# Side-chain preferences of a minibinder for a bacterial TNase-like protein

The starting design is a helical minibinder of 78 residues that rests its first and third helices against a bacterial TNase-like domain-containing protein.

Starting design: MSKEEAKKYYEFQKNLYKAYLKDFKELVKLVKEGKQDSPEFQEILEKMVRLIEEDPESQAAKDYKKLLKLLERIKAAQ

Target: MRTVFTLMAAALTATGCTVAGRSAGGGPDSVGDPRPAVVQYVVDGDTIDVDVDGQEQRVRLLGIDTPEIATVDRPGEPCGDEARQLMQELIVAGDVTLRSDDAQPAEDKYGRTLAYVEADGKDLGAELLAAGLAEVYQAAPDIARFAEYEQIRENAPQPECAR

Here is the predicted structure of the unmutated complex.
Amino acid sequence: MRTVFTLMAAALTATGCTVAGRSAGGGPDSVGDPRPAVVQYVVDGDTIDVDVDGQEQRVRLLGIDTPEIATVDRPGEPCGDEARQLMQELIVAGDVTLRSDDAQPAEDKYGRTLAYVEADGKDLGAELLAAGLAEVYQAAPDIARFAEYEQIRENAPQPECAR
Amino acid sequence: MSKEEAKKYYEFQKNLYKAYLKDFKELVKLVKEGKQDSPEFQEILEKMVRLIEEDPESQAAKDYKKLLKLLERIKAAQ
Repeated sequence: MRTVFTLMAAALTATGCTVAGRSAGGGPDSVGDPRPAVVQYVVDGDTIDVDVDGQEQRVRLLGIDTPEIATVDRPGEPCGDEARQLMQELIVAGDVTLRSDDAQPAEDKYGRTLAYVEADGKDLGAELLAAGLAEVYQAAPDIARFAEYEQIRENAPQPECAR
Repeated sequence: MSKEEAKKYYEFQKNLYKAYLKDFKELVKLVKEGKQDSPEFQEILEKMVRLIEEDPESQAAKDYKKLLKLLERIKAAQ
């Protein structure tokens, strides 16, 4: 099954007179410096709880969307458990850092920190996309890594859980 | 189970996971240093196994079983 969540993000490219460099999406300069984080829990494939300098934060990974895991109120989506499992494996492989992207707010409307998550020089969102366990989050095309994420997703295999 | 009971159980499992994740990362570090035969490694591993055996159906135990499988793959790669 491949009926994926193709978002209608294209409508947001209707331009005004401000097609200066800022409307071209974030460049490498919009990505912040790495901040060390201690992972305390993996909620699902695109959401983790961390400690940064003694402050607990829920982090929503920028630029990706993983299938939902099951909750007490509803069943999960195919590949939700697999995406969560891969995130668990990735965060134990090395020291974890967060990076902001100034093209997006520091937090979303739910109070979650929006960040790229990296371990040992690997972008964990990119790893999930490469495994076919995430989709590119279409509503934020202005982040610096959007084009890279689209290319990785386009070349990703279909995992067994999606069949 | 009520919503309140489910939330307390979830928070308990989250706290258990946090404690064990720290120990698991130390096991991985010791393997990468070639110290998988050390007393430090064995002590941590035995602690993790005992906690899994105390509540094998918990989400924390299921997550830890998967992490122990990953540890074996890391050991094999050394």

All structures here are computed, and the effects on binding are predictions that no experiment has checked.

Helix 1 of the binder spans the target's strands and the end of an adjoining helix. Binder K14 and K18 form salt bridges with target D49 and E56, respectively, while binder Y17 lies against target Q40, Y41 and Q88. Further along, binder L21 and F24 cover a nonpolar patch made of target V39, I91 and V92. Helix 3 follows the target helix, pairing binder D63 with target R84, and binder L70 and R73 with target E89.

Each trial makes a substitution in the reference, meaning the best design so far, and is judged against it.

## Charged positions on helices 1 and 3

The first trial, R73→H, is predicted to be neutral. Arginine forms a salt bridge with target E89, whereas the shorter, mostly uncharged histidine makes no lasting contact. The bridge apparently contributes little, and the starting design remains the reference.

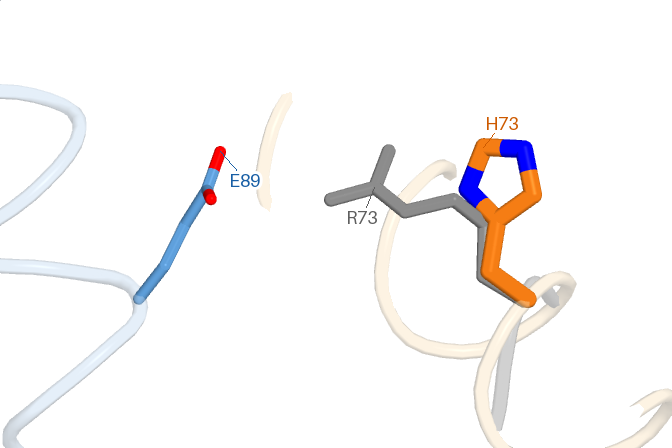
R73→H beside target E89, with the old side chain in gray, the new one in orange and the target in blue. In every panel, a dashed line is a polar contact in that particular model; only those that persist from model to model count as bonds in the text.

D63→W is predicted to be deleterious and is not kept. It replaces the aspartate that pairs with target R84 by a bulky, uncharged ring system. The variant cannot be placed reliably on the target, so its contacts offer no firm explanation.

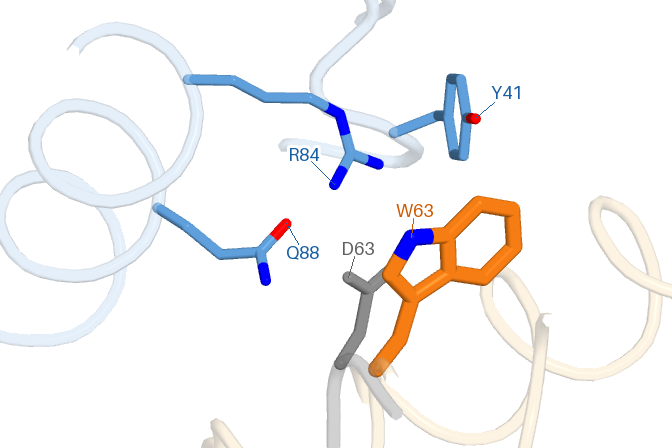
D63→W with target Y41, R84 and Q88.

For K14→R, the prediction is neutral. Like lysine, arginine rests on target Y41 and pairs with target D49, while sitting near the like charge of target R58. Binder Y17 loses its contact with target Q40, but the balance of charges is preserved, which probably accounts for the result.

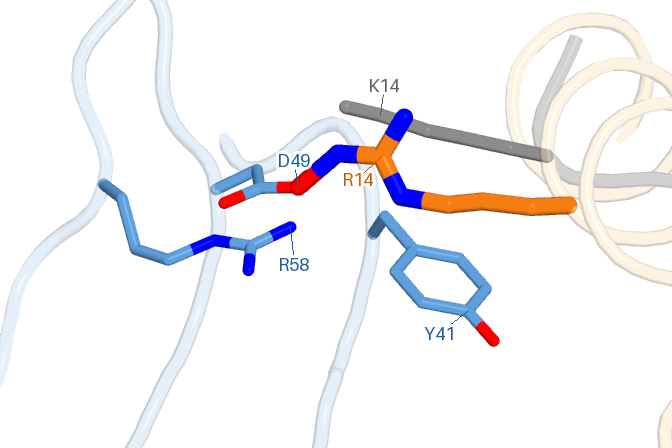
K14→R among target Y41, D49 and R58.

K25→R is likewise predicted to make no appreciable difference. Both side chains donate a hydrogen bond to the backbone of target I91. Only lysine also lies against target V92, a contact that seems dispensable here.

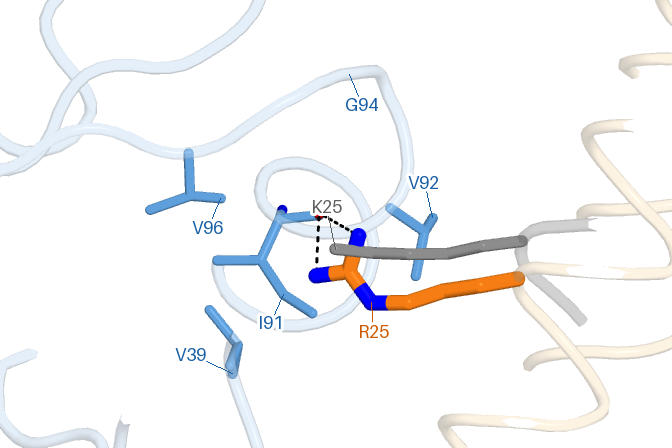
K25→R near target I91, V92 and G94.

## Helix 3 and the neighbouring helix 2

L70→F is predicted to be beneficial, and this variant becomes the reference. Leucine touches target E89, whereas phenylalanine reaches target V92 as well, plausibly shielding more nonpolar surface from water. Elsewhere, binder Q59 meets target R84, binder D63 gains a hydrogen bond to target Q88, and binder K14 leaves target Y41, D49 and R58 to pair with E56. These adjustments may share in the gain.

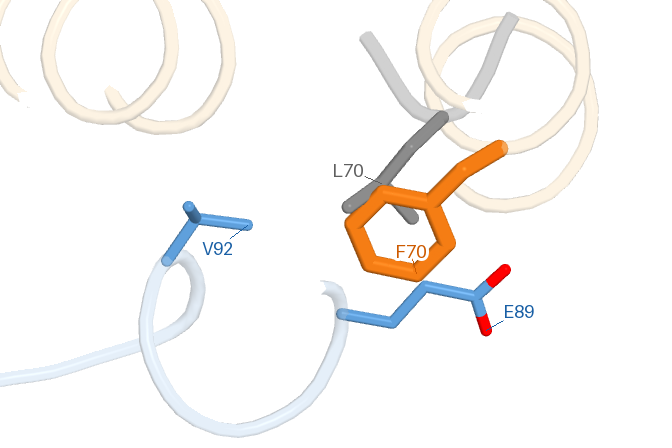
L70→F against target E89 and V92.

With F70 in place, V49→A has a neutral predicted effect. This position lies on binder helix 2, and neither valine nor alanine makes a persistent contact with the target, so trimming it removes nothing from the interface.

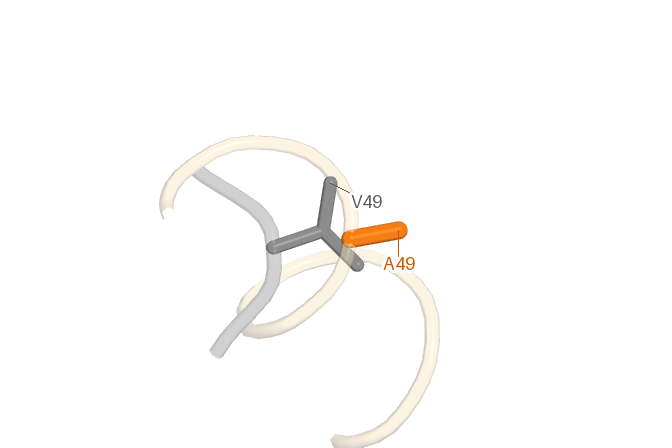
V49→A, with no target residue near enough to be shown.

Applied to the new reference, D63→W is predicted to be strongly deleterious. Aspartate forms a salt bridge with target R84 and both touches and hydrogen-bonds to target Q88; tryptophan merely grazes R84. Binder Q59 and K66 also lose their contacts with target R84 and Q85, and added packing by binder Y17 and F24 does not compensate. Lost charge, excess bulk or both could be responsible.

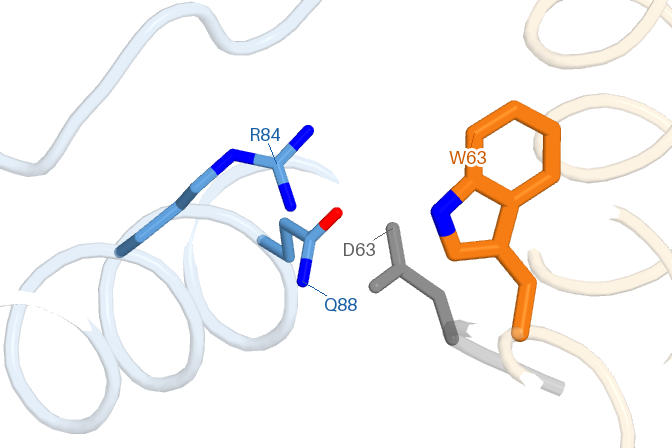
D63→W beside target R84 and Q88.

## The central face: binder positions 17, 21 and 70

The substitution Y17→K is predicted to be neutral. In the reference, tyrosine lies on target Y41 and hydrogen-bonds to target R84 and Q88. Lysine retains only the Y41 contact, while binder K18 gains a salt bridge with target E56. Either the hydrogen bonds are worth little or such adjustments offset their loss.

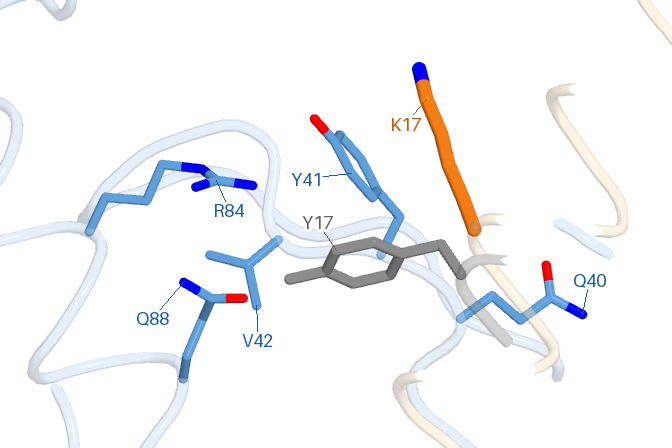
Y17→K with target Y41, R84 and Q88.

A neutral prediction also follows for Y17→N. The small, polar asparagine still touches target Y41 but gives up tyrosine's hydrogen bonds, and a backbone hydrogen bond appears between binder K18 and target Q40. Tolerance of such different residues suggests that tyrosine's polar contacts bring little net advantage.

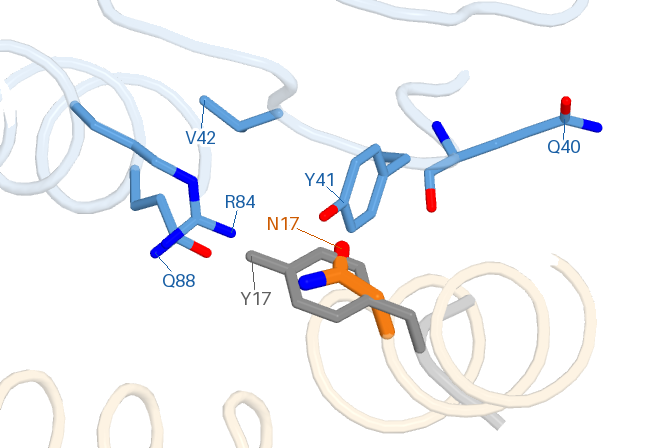
Y17→N near target Q40, Y41, R84 and Q88.

For F70→I, the predicted effect is strongly deleterious. Isoleucine contacts target Q88 and E89 but no longer reaches target V92. It is hydrophobic too, yet it branches close to the backbone and may fit poorly where a flat, projecting ring sits well. New contacts from binder A6 to target V72 and from binder K14 to target Y41 and D49 do not make up the loss.

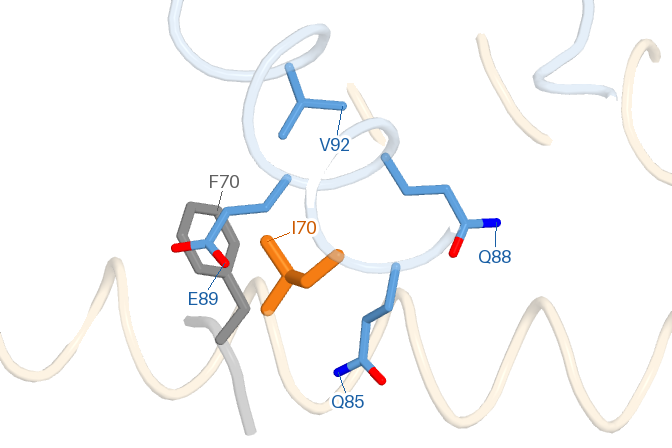
F70→I alongside target Q85, Q88, E89 and V92.

L21→I leaves predicted binding essentially unchanged. Leucine covers target V39 and I91, whereas isoleucine settles on target V92, and binder Y17 adds packing against target Q40 and Q88. One nonpolar contact seems able to stand in for another within this patch.

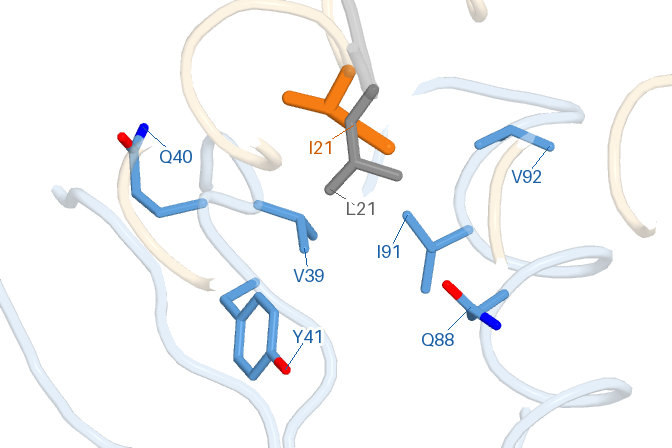
L21→I over target V39, I91 and V92.

L21→A is predicted to be deleterious. Alanine's methyl group makes no sustained contact, so the packing against target V39 and I91 disappears, and binder K25 loses its hold on target V92 and G94. Binder Y10 picks up target Y41, D49 and R58, but apparently cannot replace coverage of the nonpolar patch.

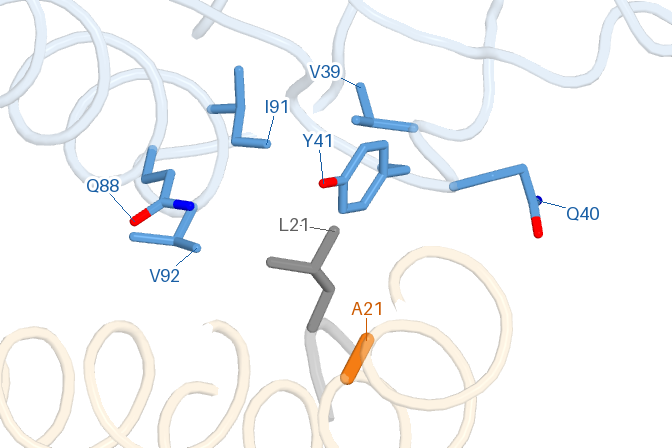
L21→A with target V39, Y41, I91 and V92.

With Y17→L, the prediction is neutral. Leucine preserves the contact with target Y41, although its side chain cannot hydrogen-bond to target R84 or Q88. Binder L21 loses touch with target I91, as it does with lysine or asparagine at position 17. Greater hydrophobicity alone thus seems to offer no advantage.

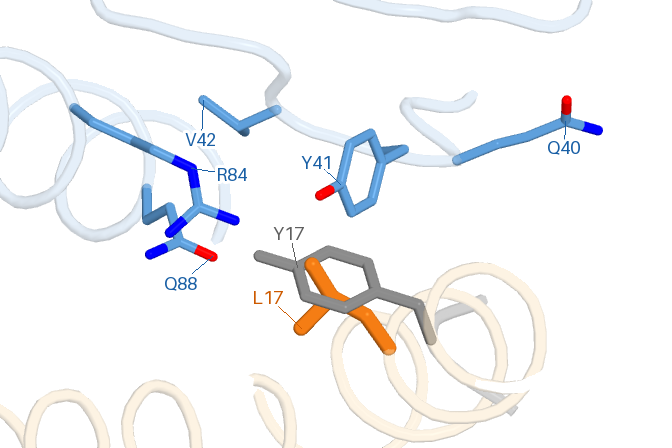
Y17→L beside target Y41, R84 and Q88.

The predicted effect of L21→S is deleterious. Small and polar, serine holds no stable contact in place of leucine's packing on target V39 and I91. The binder shifts on the target, and its K25 again releases target V92 and G94. Taken with alanine and isoleucine, this points to a need for a sizeable nonpolar side chain.

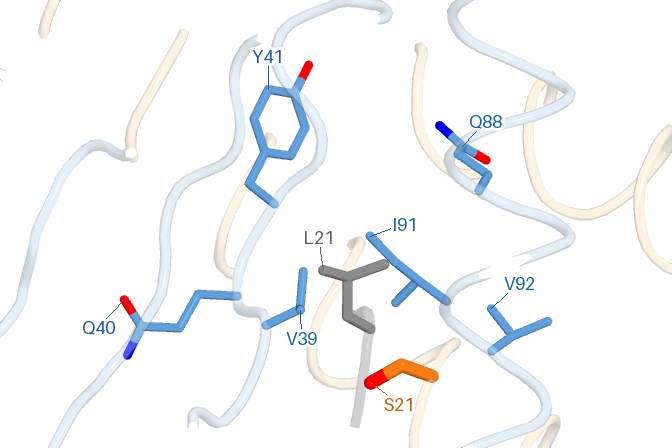
L21→S near target V39, I91 and V92.

## Around target E89 and V92

K25→T is predicted to be neutral. Lysine lies along target V92 and hydrogen-bonds to the backbone of target G94, while the shorter threonine only brushes V92. Binder V28 now contacts that valine and binder K14 regains target Y41 and D49, which may compensate.

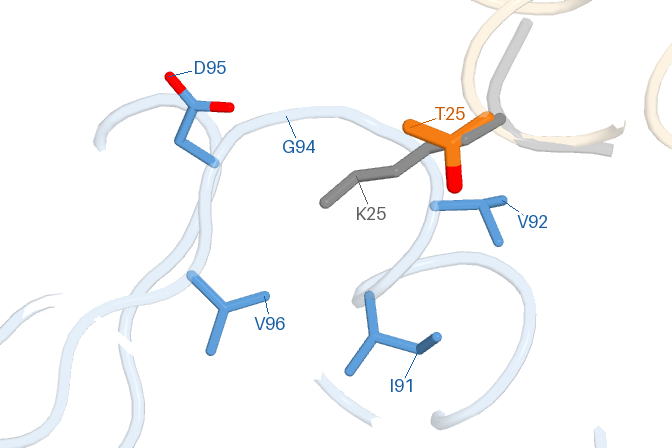
K25→T with target I91, V92 and G94.

Shortening the side chain by F70→A is predicted to be deleterious. Alanine remains in contact with target E89 but, like leucine and isoleucine, misses target V92, supporting the inference that this reach matters. The penalty is smaller than for isoleucine, so size alone cannot explain the series, and the contacts do not settle the difference.

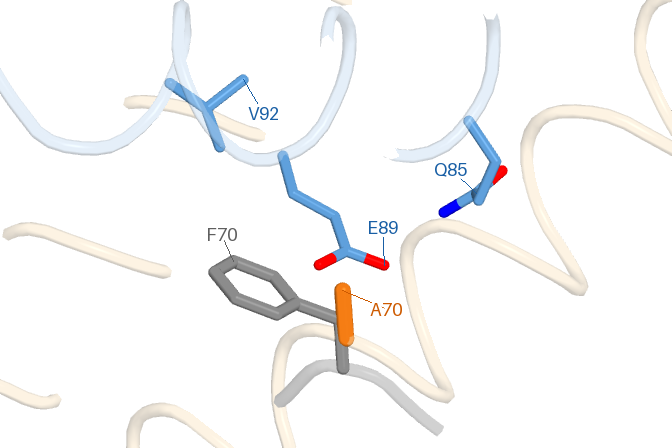
F70→A beside target Q85, E89 and V92.

For R73→K, no real change in binding is predicted. Lysine preserves the positive charge but does not maintain the salt bridge with target E89. As with histidine, the loss is tolerated, perhaps because water competes effectively for charges at the edge of an interface.

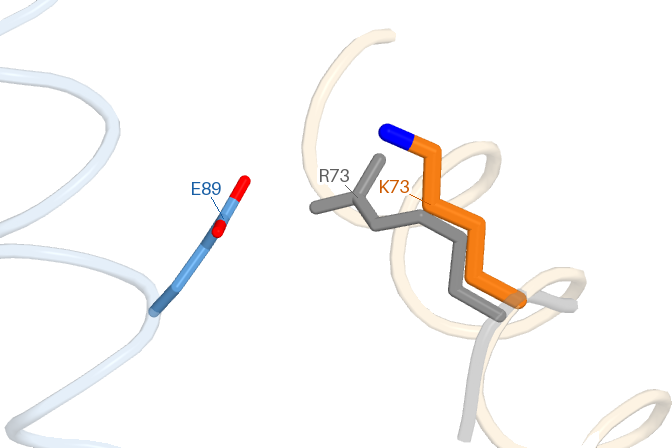
R73→K next to target E89.

## Between target Y41 and Q88

Y17→F is predicted to be strongly beneficial, and the variant becomes the reference. Removing the hydroxyl eliminates the hydrogen bonds to target R84 and Q88, leaving a ring that rests against target Y41 and Q88. Since lysine, asparagine and leucine bring no gain, the site may favor an aromatic ring without the cost of stripping water from a hydroxyl.

Binder A6 also meets target V72, and binder Y10 contacts target Y41 and hydrogen-bonds to target R58. These contacts appear separately in the deleterious F70→I and L21→A variants, so neither residue's engagement guarantees a gain.

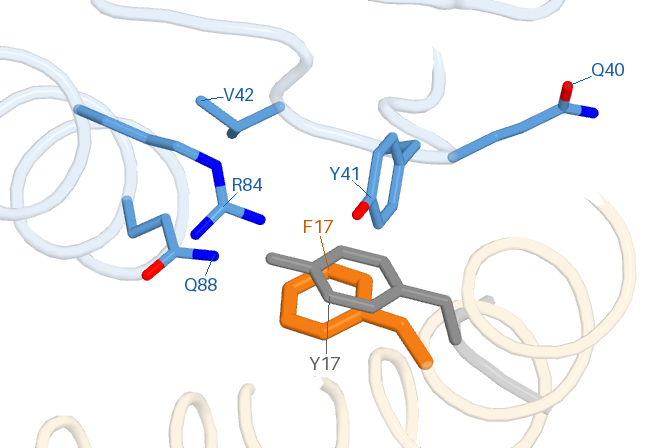
Y17→F among target Q40, Y41, R84 and Q88.

## The interface as a whole

The best design carries L70→F + Y17→F. Together, the substitutions are predicted to be strongly beneficial relative to the start, and the interface is modelled with confidence.

Final design: MSKEEAKKYYEFQKNLFKAYLKDFKELVKLVKEGKQDSPEFQEILEKMVRLIEEDPESQAAKDYKKLLKFLERIKAAQ

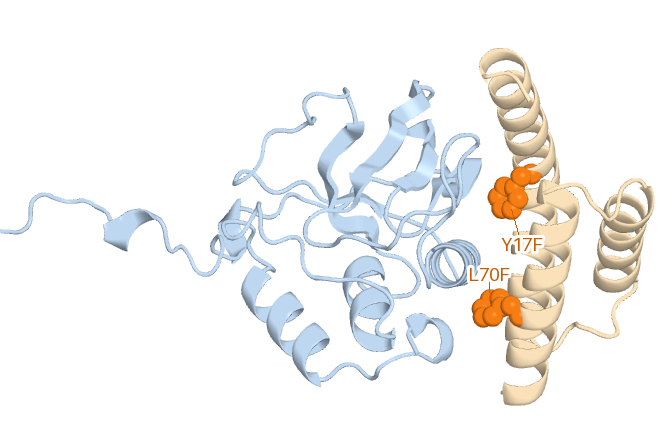
The final complex, with the target in pale blue, the binder in pale orange and the side chains introduced by L70→F + Y17→F as orange spheres.

The predictions favor a binder whose interface is carried by positions 17, 21, 63 and 70. Phenylalanine is the best residue tried at both 17, against target Y41 and Q88, and 70, where it spans target E89 and V92. Position 21 calls for a substantial aliphatic side chain, leucine or isoleucine, on the patch formed by target V39, I91 and V92. At 63, aspartate facing target R84 is preferred, although tryptophan is the only alternative examined.

The surrounding basic positions appear more forgiving: the binder accepts arginine at 14, arginine or threonine at 25, and histidine or lysine at 73, all without predicted gain. The changes to avoid, on these predictions, are small residues at 21, tryptophan at 63, and replacement of the ring at 70 by an aliphatic side chain, especially isoleucine.